Side-chain requirements of a minibinder against an actinomycete restriction endonuclease

The binder covers a patch of this Actinomycetes restriction endonuclease where helices, strands and loops meet, mixing hydrophobic side chains with polar and charged ones. All structures and binding effects described here are computed, and none has been measured.

Target sequence: MEPEQTESELTPLEQVEEGQRRNEEMVAEELLKRLHQREPAFFEQAVLDLLMAMGYGGSFGSATRTQLSNDGGIDGVIDQDALGLSRIYVQAKRYELSKAIGRPDVQAFVGALHGAQASQGVFLTTASFSSGAISYANSVQSRVVLIDGSLLAKLMIKYGVGVQTKRTVQIVEIDEDFFE

Starting binder sequence: GAFLEADFLRLLALLLFVAEERLQEAEDNPDNEDFREQAAFAIINVADRYEELADEGGSGVTPESRREILSLLKRAAEHYPSDEIREAIARFS

Co-folded model of the target and the binder:
């Protein structure tokens, strides 16, 4: 898709795509609000459901929560294979939506990742990450992914967690074979 | 092995998702320098991890995936031109 034009210059198909994007942004914001309003256990289960929907844990792996955190999160290792040779360290924290998570928190996460001897790590939060935190995560040798609240909600939409299809729209074109 | 490659491909898919969202955020907010910088970091991270997979001979390295990353790099360059992005574009061209 080419860069977005002004609305007056968009083709009908481009207008549909823009409408869909705007709807997803609205749903993402509502998801995040509702996740924040629910009890910590609800947030934890939603994140676990999302990770499973994304394929973490696989057919032979298992999700293991070593303990619930006092601030309503997940802090543990997911074995991606039956023998536990491929492990992902997951941390999920429900924070105030306006919180900006800085470099020190990500440094602590990377330390925990190494302590868990995991091959990669995913830190998910309802809050945001500062530019410094993201830069640090990108600079480390470990395979680390930071998912802030906006991205978390959009992942939930992508993988069908907490959402359902309201409408399907069929886009048609001329059947050129019919007119030969 | 295969299970290590599958885990790596899953990581790439997640990083591509993150990069696309950061680029969209920067495009929607062209005056926000932090968003532009975050988008640049995200796509460079994708490019670096992709090249790591390519060096290991992974099966997920296809002309299609290469073109997708190149497209993201070019979009990022529109908002945050840098030597690093320019060099990555050259490598993926």
């Amino acid at each position: 898709m080419e860069p977005e034009q002004t609305e007056s210059e968009l083709t009908p198909l481009e207008q549909v795509e823009e409408g869909q994007r705007r709807n997803e942004e609205m749903v993402a914001e509502e998801l995040l609000k509702r996740l924040h309003q629910r009890e910590p256990a609800f947030f934890e289960q939603a994140v676990l459901d999302l990770l499973m929907a994304m394929g973490y844990g696989g057919s032979f792996g298992s999700a293991t929560r070593t303990q619930l955190s006092n601030d309503g999160g997940i802090d543990g290792v997911i074995d991606q294979d039956a023998l536990g040779l491929s492990r992902i360290y997951v941390q999920a924290k429900r924070y105030e939506l306006s919180k900006a998570i800085g470099r020190p928190d990500v440094q602590a996460f990377v330390g925990a990742l190494h302590g868990a001897q995991a091959s990669q790590g995913v830190f998910l939060t309802t809050a945001s990450f500062s530019s410094g935190a993201i830069s640090y995560a990108n600079s480390v040798q470990s395979r680390v992914v930071l998912i802030d609240g906006s991205l978390l909600a959009k992942l939930m939409i992508k993988y069908g967690v907490g959402v359902q299809t309201k409408r399907t729209v069929q886009i048609v074109e001329i059947d050129e074979d019919f007119f030969e | 092995g295969a299970f290590l490659e599958a885990d790596f491909l899953r990581l790439l898919a997640l990083l591509l998702f993150v990069a696309e969202e950061r680029l969209q955020e920067a495009e929607d907010n062209p005056d926000n320098e932090d968003f532009r910088e975050q988008a640049a970091f995200a796509i460079i991270n994708v490019a670096d991890r992709y090249e790591e997979l390519a060096d290991e001979g992974g099966s997920g390295v296809t002309p299609e995936s290469r073109r997708e990353i190149l497209s993201l790099l070019k979009r990022a360059a529109e908002h945050y031109p840098s030597d690093e992005i320019r060099e990555a574009i050259a490598r993926f061209s």

The 93-residue binder meets the target mainly through its first helix, with support from the second. Each mutant is compared with the reference, the best design up to that point, and its substitutions are kept only if it improves on that design. Residues belong to the binder unless assigned to the target.

The predicted effect of Arg10→Asn, in the first helix, is weaker binding. Arginine lies against target Gly55 and Tyr56 and hydrogen-bonds to target Gln80. Asparagine loses that bond and only grazes the surface, probably being too short and polar to cover it.

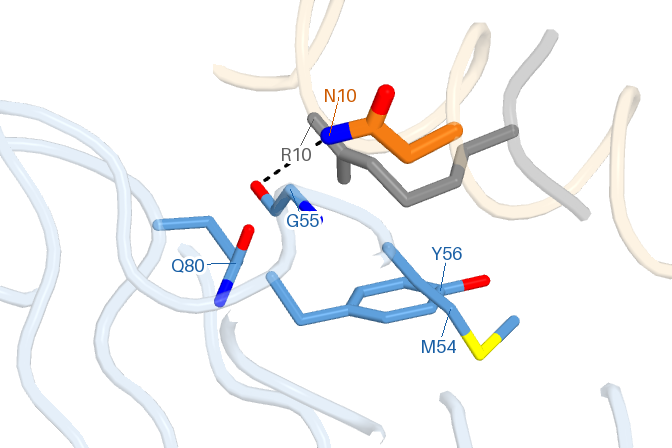
Arg10→Asn beside target Gly55, Tyr56 and Gln80, with the old side chain gray, the new one orange and target residues blue. These views use one predicted model apiece and draw its polar contacts as dashes; some don't hold up in repeat predictions, and the text doesn't count them.

In silico, Asn45→His, Pro63→Asp, Arg67→Glu and Glu78→Lys together should leave affinity about the same. In the second helix, His45 gives up asparagine's hydrogen bond to target Asn138, which suggests that the bond is dispensable. The other substitutions lie in the third helix, without lasting target contact.

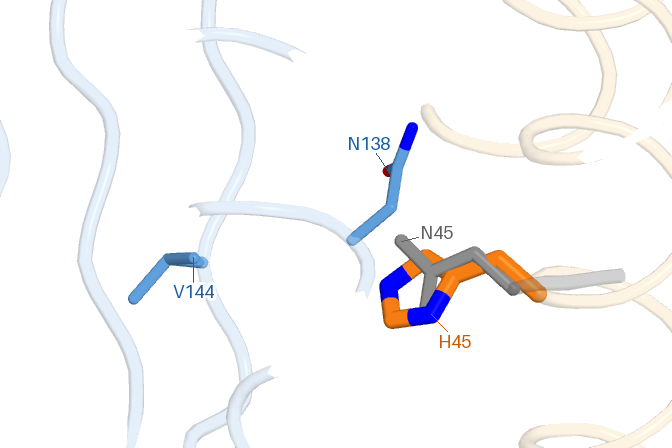
Asn45→His beside target Asn138 and Val144.

Swap in Phe17→Trp and the binder is predicted to bind more weakly. Phenylalanine, in the first helix, rests on target Lys154, Leu155 and Lys158. Tryptophan trades target Lys158 for Leu151, and Asp28 loses its salt bridge to target Arg21. The larger ring may fit this helical surface less well.

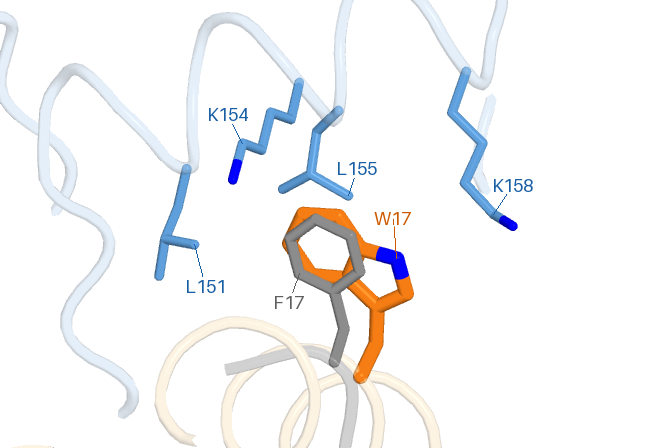
Phe17→Trp among target Leu151, Lys154, Leu155 and Lys158.

When Glu56→Met is applied to the second helix, modelled binding strengthens. Glutamate only brushes target Arg143, methionine has no persistent partner, and Phe41 and Asn45 lose interactions, so the contacts do not explain the gain. This mutant becomes the reference.

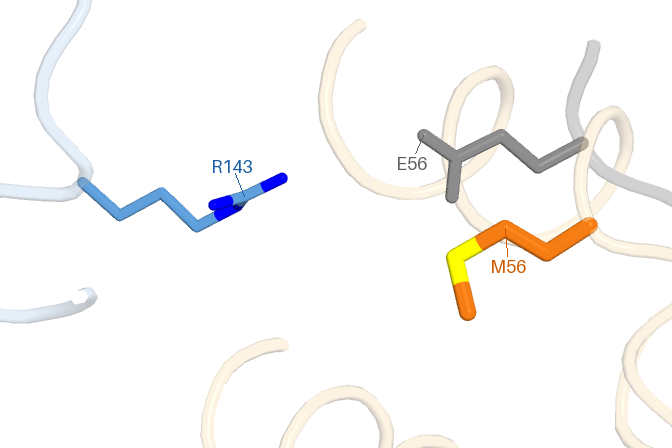
Glu56→Met near target Arg143.

With Phe8→Glu, Arg10→Trp, Asp28→Glu and Phe41→Thr, computed binding comes out about equal to that of the reference. The binder shifts, and Trp10 reaches hydrophobic target residues including Leu51, Ile78 and Val122. Meanwhile position 8 moves from target Arg143 to Gln80, and Thr41 scarcely reaches target Asn138. Gains and losses may cancel.

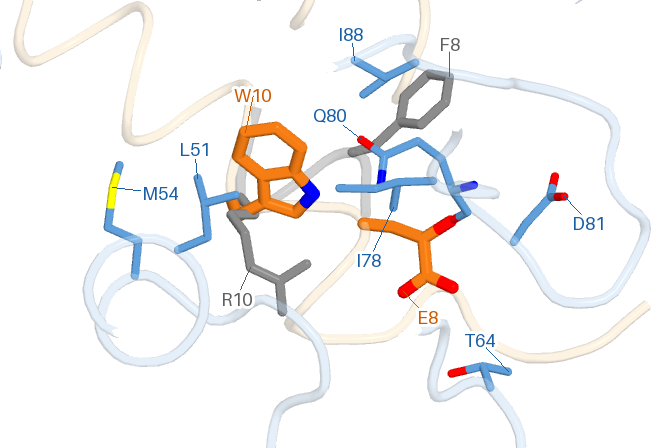
Arg10→Trp and Phe8→Glu near target Leu51, Ile78 and Gln80, with the old binder laid onto the new pose.

The expected effect of Phe8→Val, Leu15→His, Phe17→Met and Phe41→Leu is much weaker binding. Val8 no longer reaches target Arg143, His15 puts a polar ring against target Val145, and Met17 leaves target Lys154, Leu155 and Lys158 for Met54. Poorer hydrophobic packing is a plausible cause, though no substitution is isolated.

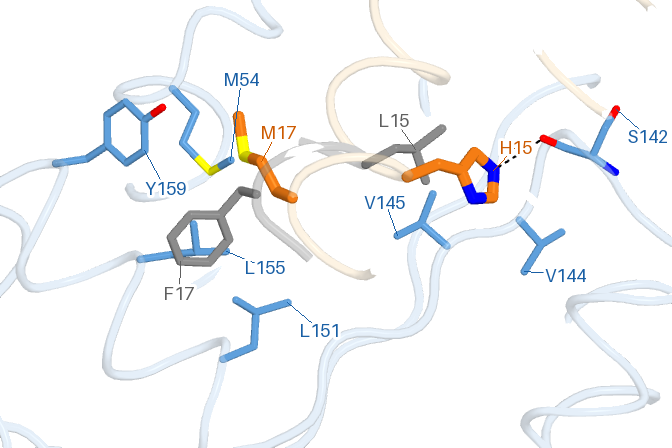
Phe17→Met and Leu15→His near target Met54, Val145 and Leu155.

In silico, Phe3→Tyr with Phe17→Leu should lower affinity sharply. Tyr3 gains contact with target Leu85, but Leu17 merely skims the surface, and Leu14 loses target Met54 and Leu155. Together with the earlier mutants, this suggests that position 17 suits the size and flat shape of phenylalanine.

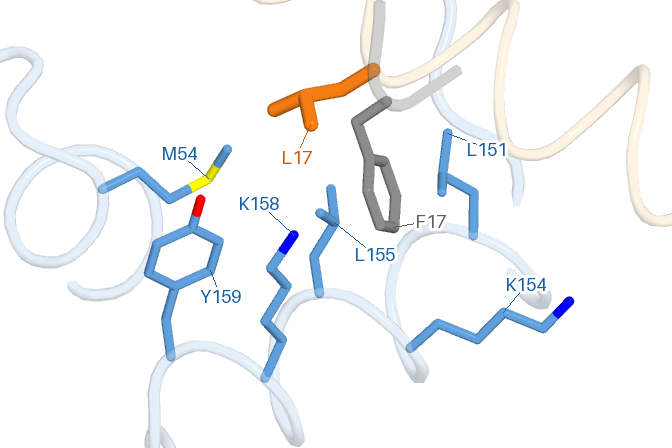
Phe17→Leu near target Met54, Leu155, Lys158 and Tyr159.

Swap in Glu52→Tyr, in the second helix, and predicted binding ends up far weaker. Glutamate forms a salt bridge with target Arg143, whereas neutral tyrosine finds no stable partner. The binder shifts and Leu11 leaves target Gln120 and Arg143, so the charge pair probably helps hold the helices in place.

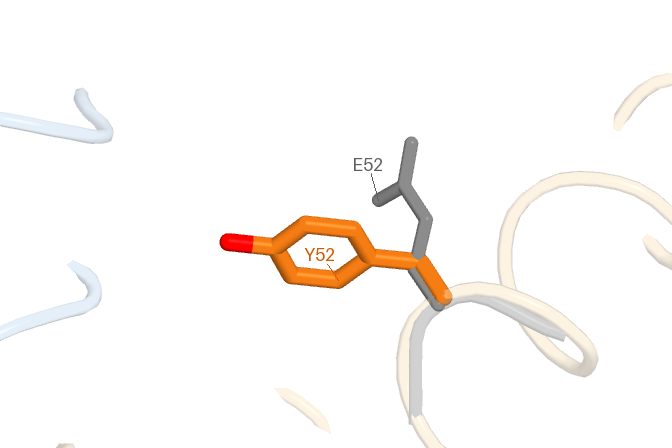
Glu52→Tyr, with the old binder laid onto the new pose and no target residue close enough to draw.

When Gln38→Ile and Phe41→Leu are applied, binding is expected to strengthen. In the second helix, Ile38 keeps glutamine's contact with target Ile134 and adds Ser131, while position 41 moves from target Asn138 to Ser135. Leu14 also gains target Ile147. Aliphatic side chains may fit this target helix better, although their separate contributions are unknown. Both join the reference.

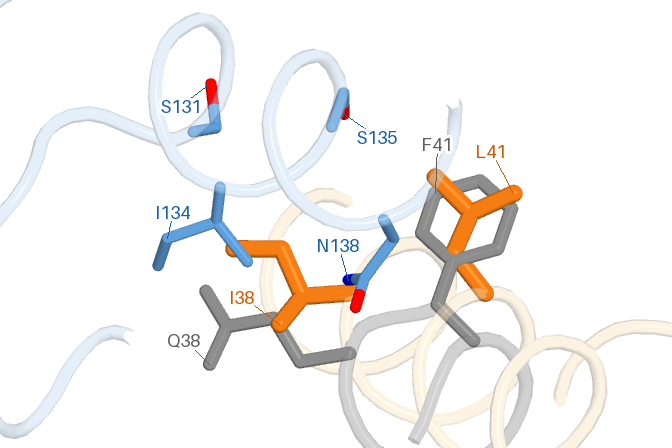
Gln38→Ile and Phe41→Leu beside target Ser131, Ile134, Ser135 and Asn138.

With Leu11→Arg, modelled binding comes out far weaker than for the reference. Leucine, in the first helix, sits against target Gln120 and Arg143. Arginine still touches the latter but brings two positive charges together, and repulsion probably contributes to the loss.

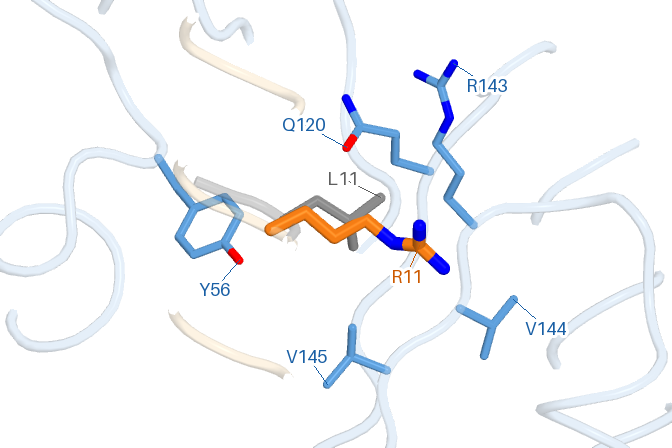
Leu11→Arg near target Gln120, Arg143 and Val145.

The computed effect of Glu21→Trp is that binding weakens. This first-helix glutamate touches target Leu151 and pairs with the charge of target Lys154. Tryptophan covers both and adds target Ser150, but the extra packing apparently cannot replace the salt bridge.

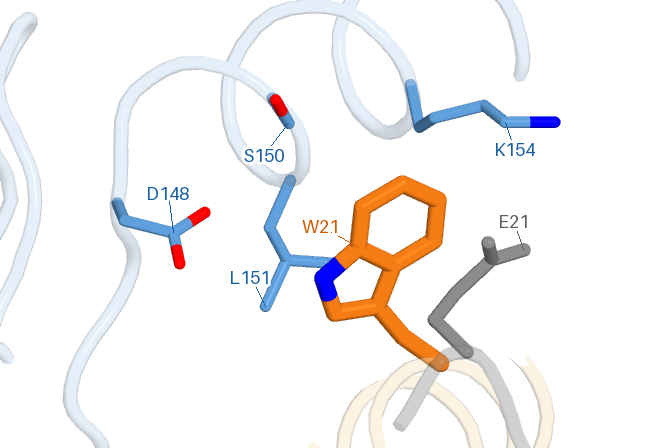
Glu21→Trp beside target Ser150, Leu151 and Lys154.

In silico, Leu15→Gln with Arg49→Lys should reduce affinity greatly. Lys49 settles against target Arg143, which arginine only brushed, and Gln15 retains leucine's contact with target Val145. A polar amide on a hydrophobic surface could be responsible, as could the closer approach of like charges.

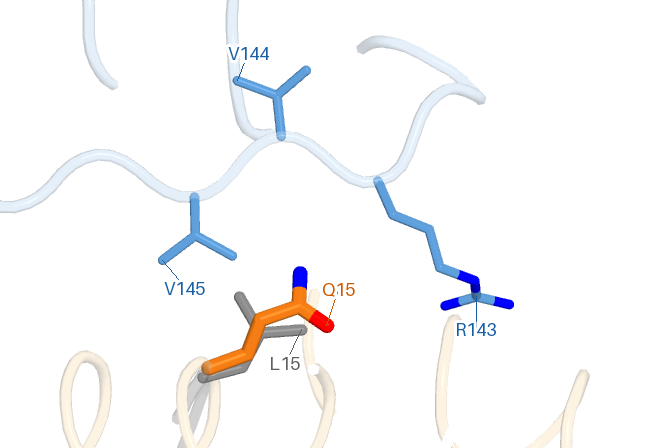
Leu15→Gln beside target Arg143, Val144 and Val145.

Swap in Phe3→Ala, Leu4→Gln, Arg10→Ile and Glu37→Lys, and the mutant is predicted to bind more strongly. Ile10 loses arginine's hydrogen bond, by now made to the backbone of target Met54, but still covers target Gly55 and Tyr56. Asp7 gains target Ile88, and the other new residues make little or no contact. Nonpolar packing may suffice at position 10, but the gain belongs to the group, and all four enter the reference.

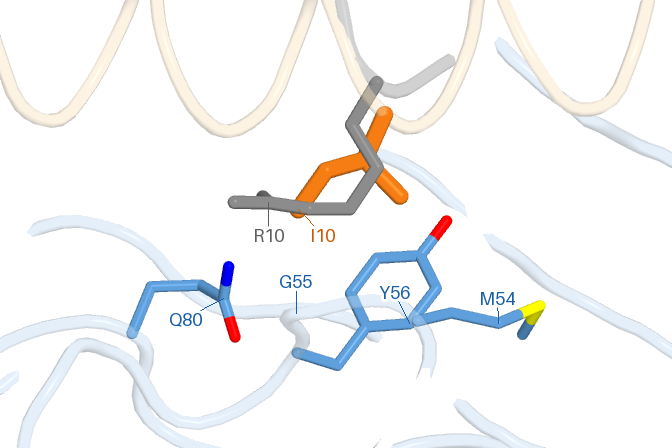
Arg10→Ile beside target Met54, Gly55 and Tyr56.

When Asp7→Asn and Arg22→Leu are applied, computed binding weakens greatly. These positions lie toward opposite ends of the first helix. Asp7 hydrogen-bonds to target Gln80 and Ser86, and Arg22 forms a salt bridge with target Asp148. The mutant loses these links and binds in a different pose, suggesting that one or both residues orient the helix.

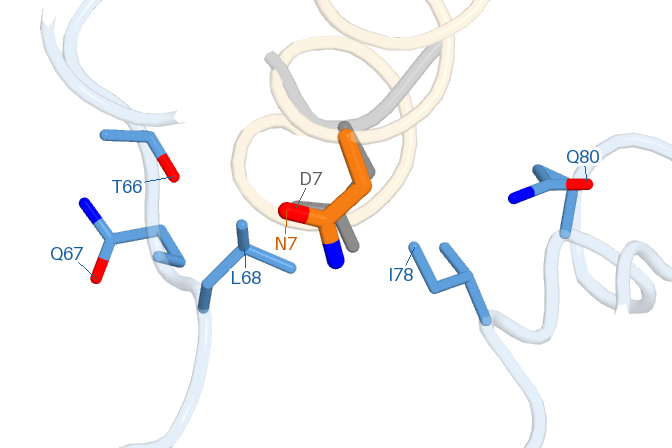
Asp7→Asn near target Leu68, Ile78 and Gln80, with the old binder laid onto the new pose.

With Ile10→Met, Arg22→Asn, Leu41→Ile and Arg49→Lys, predicted binding comes out far below that of the reference. The binder shifts, Met10 exchanges target Gly55 for Met54, and Ile41 exchanges target Ser135 for Asn138. The salt bridge to target Asp148 is again lost, a possible cause shared with the previous mutant.

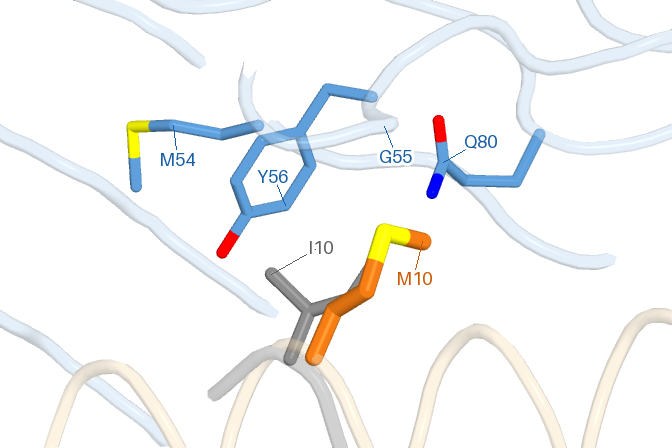
Ile10→Met beside target Met54, Gly55 and Tyr56.

The predicted effect of Asp7→Ala with Leu11→Glu is weaker binding. Glu11 keeps leucine's contacts and adds a salt bridge to target Arg143. Ala7 retains a backbone hydrogen bond to target Gln120 but loses the bonds to target Gln80 and Ser86, a cost that may outweigh the new charge pair.

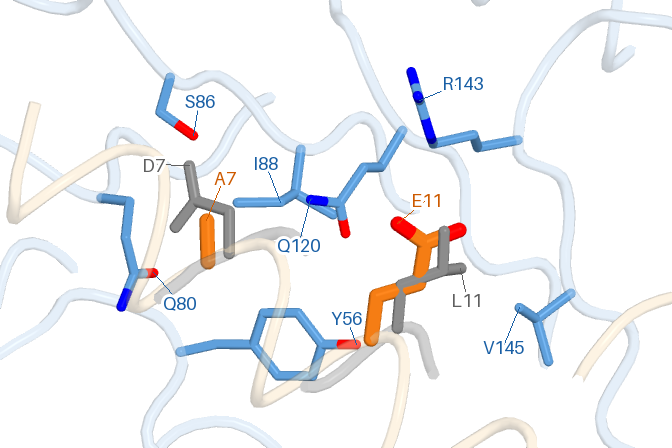
Asp7→Ala and Leu11→Glu near target Gln80, Ser86, Gln120 and Arg143.

In silico, Ile10→Met, Arg22→Ile, Asp34→Ile and Glu52→Tyr should lower affinity severely. No reliable pose emerges, so the new contacts are unknown. Removing the salt-bridge partners of both target Asp148 and Arg143 is a plausible explanation.

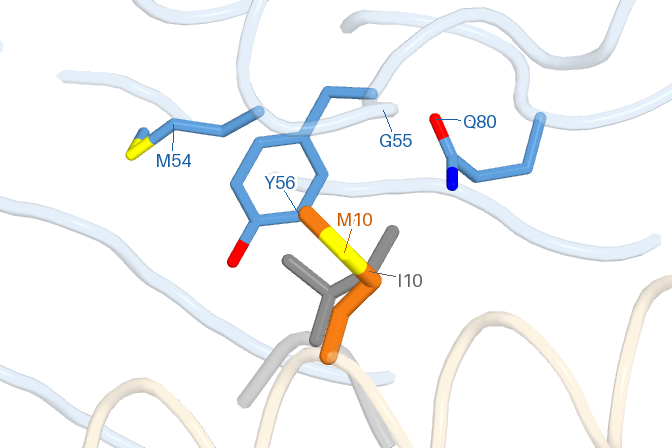
Ile10→Met near target Met54, Gly55 and Tyr56, with the mutant laid onto the reference pose.

The best design overall carries Phe3→Ala, Leu4→Gln, Arg10→Ile, Glu37→Lys, Gln38→Ile, Phe41→Leu and Glu56→Met. It is predicted to bind far better than the starting binder, through a confidently modelled interface.

Final binder sequence: GAAQEADFLILLALLLFVAEERLQEAEDNPDNEDFRKIAALAIINVADRYEELADMGGSGVTPESRREILSLLKRAAEHYPSDEIREAIARFS

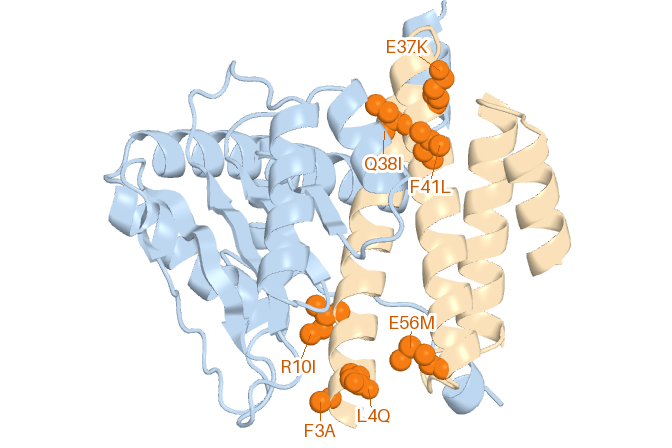
The final complex, with the target pale blue, the binder pale orange and side chains that differ from the start as orange spheres.

The predictions favor a first helix with a hydrophobic face: Ile10 on target Gly55 and Tyr56, Leu11 on target Gln120 and Arg143, Leu14 and Leu15 on target Val145, and Phe17 on the target helix from Leu151 to Lys158. Around it they favor Asp7 bonded to target Gln80 and Ser86, and Glu21, Arg22 and Glu52 paired with target Lys154, Asp148 and Arg143, respectively. Aliphatic Ile38 and Leu41 appear to suit the second helix, although the evidence for them, as for Asp7, Ile10, Leu15 and Arg22, comes from combined substitutions, and Leu14 is untested. The predictions disfavor asparagine at position 10, positive charge at 11, polar side chains at 15, replacement of Phe17, and trading a salt bridge for aromatic bulk.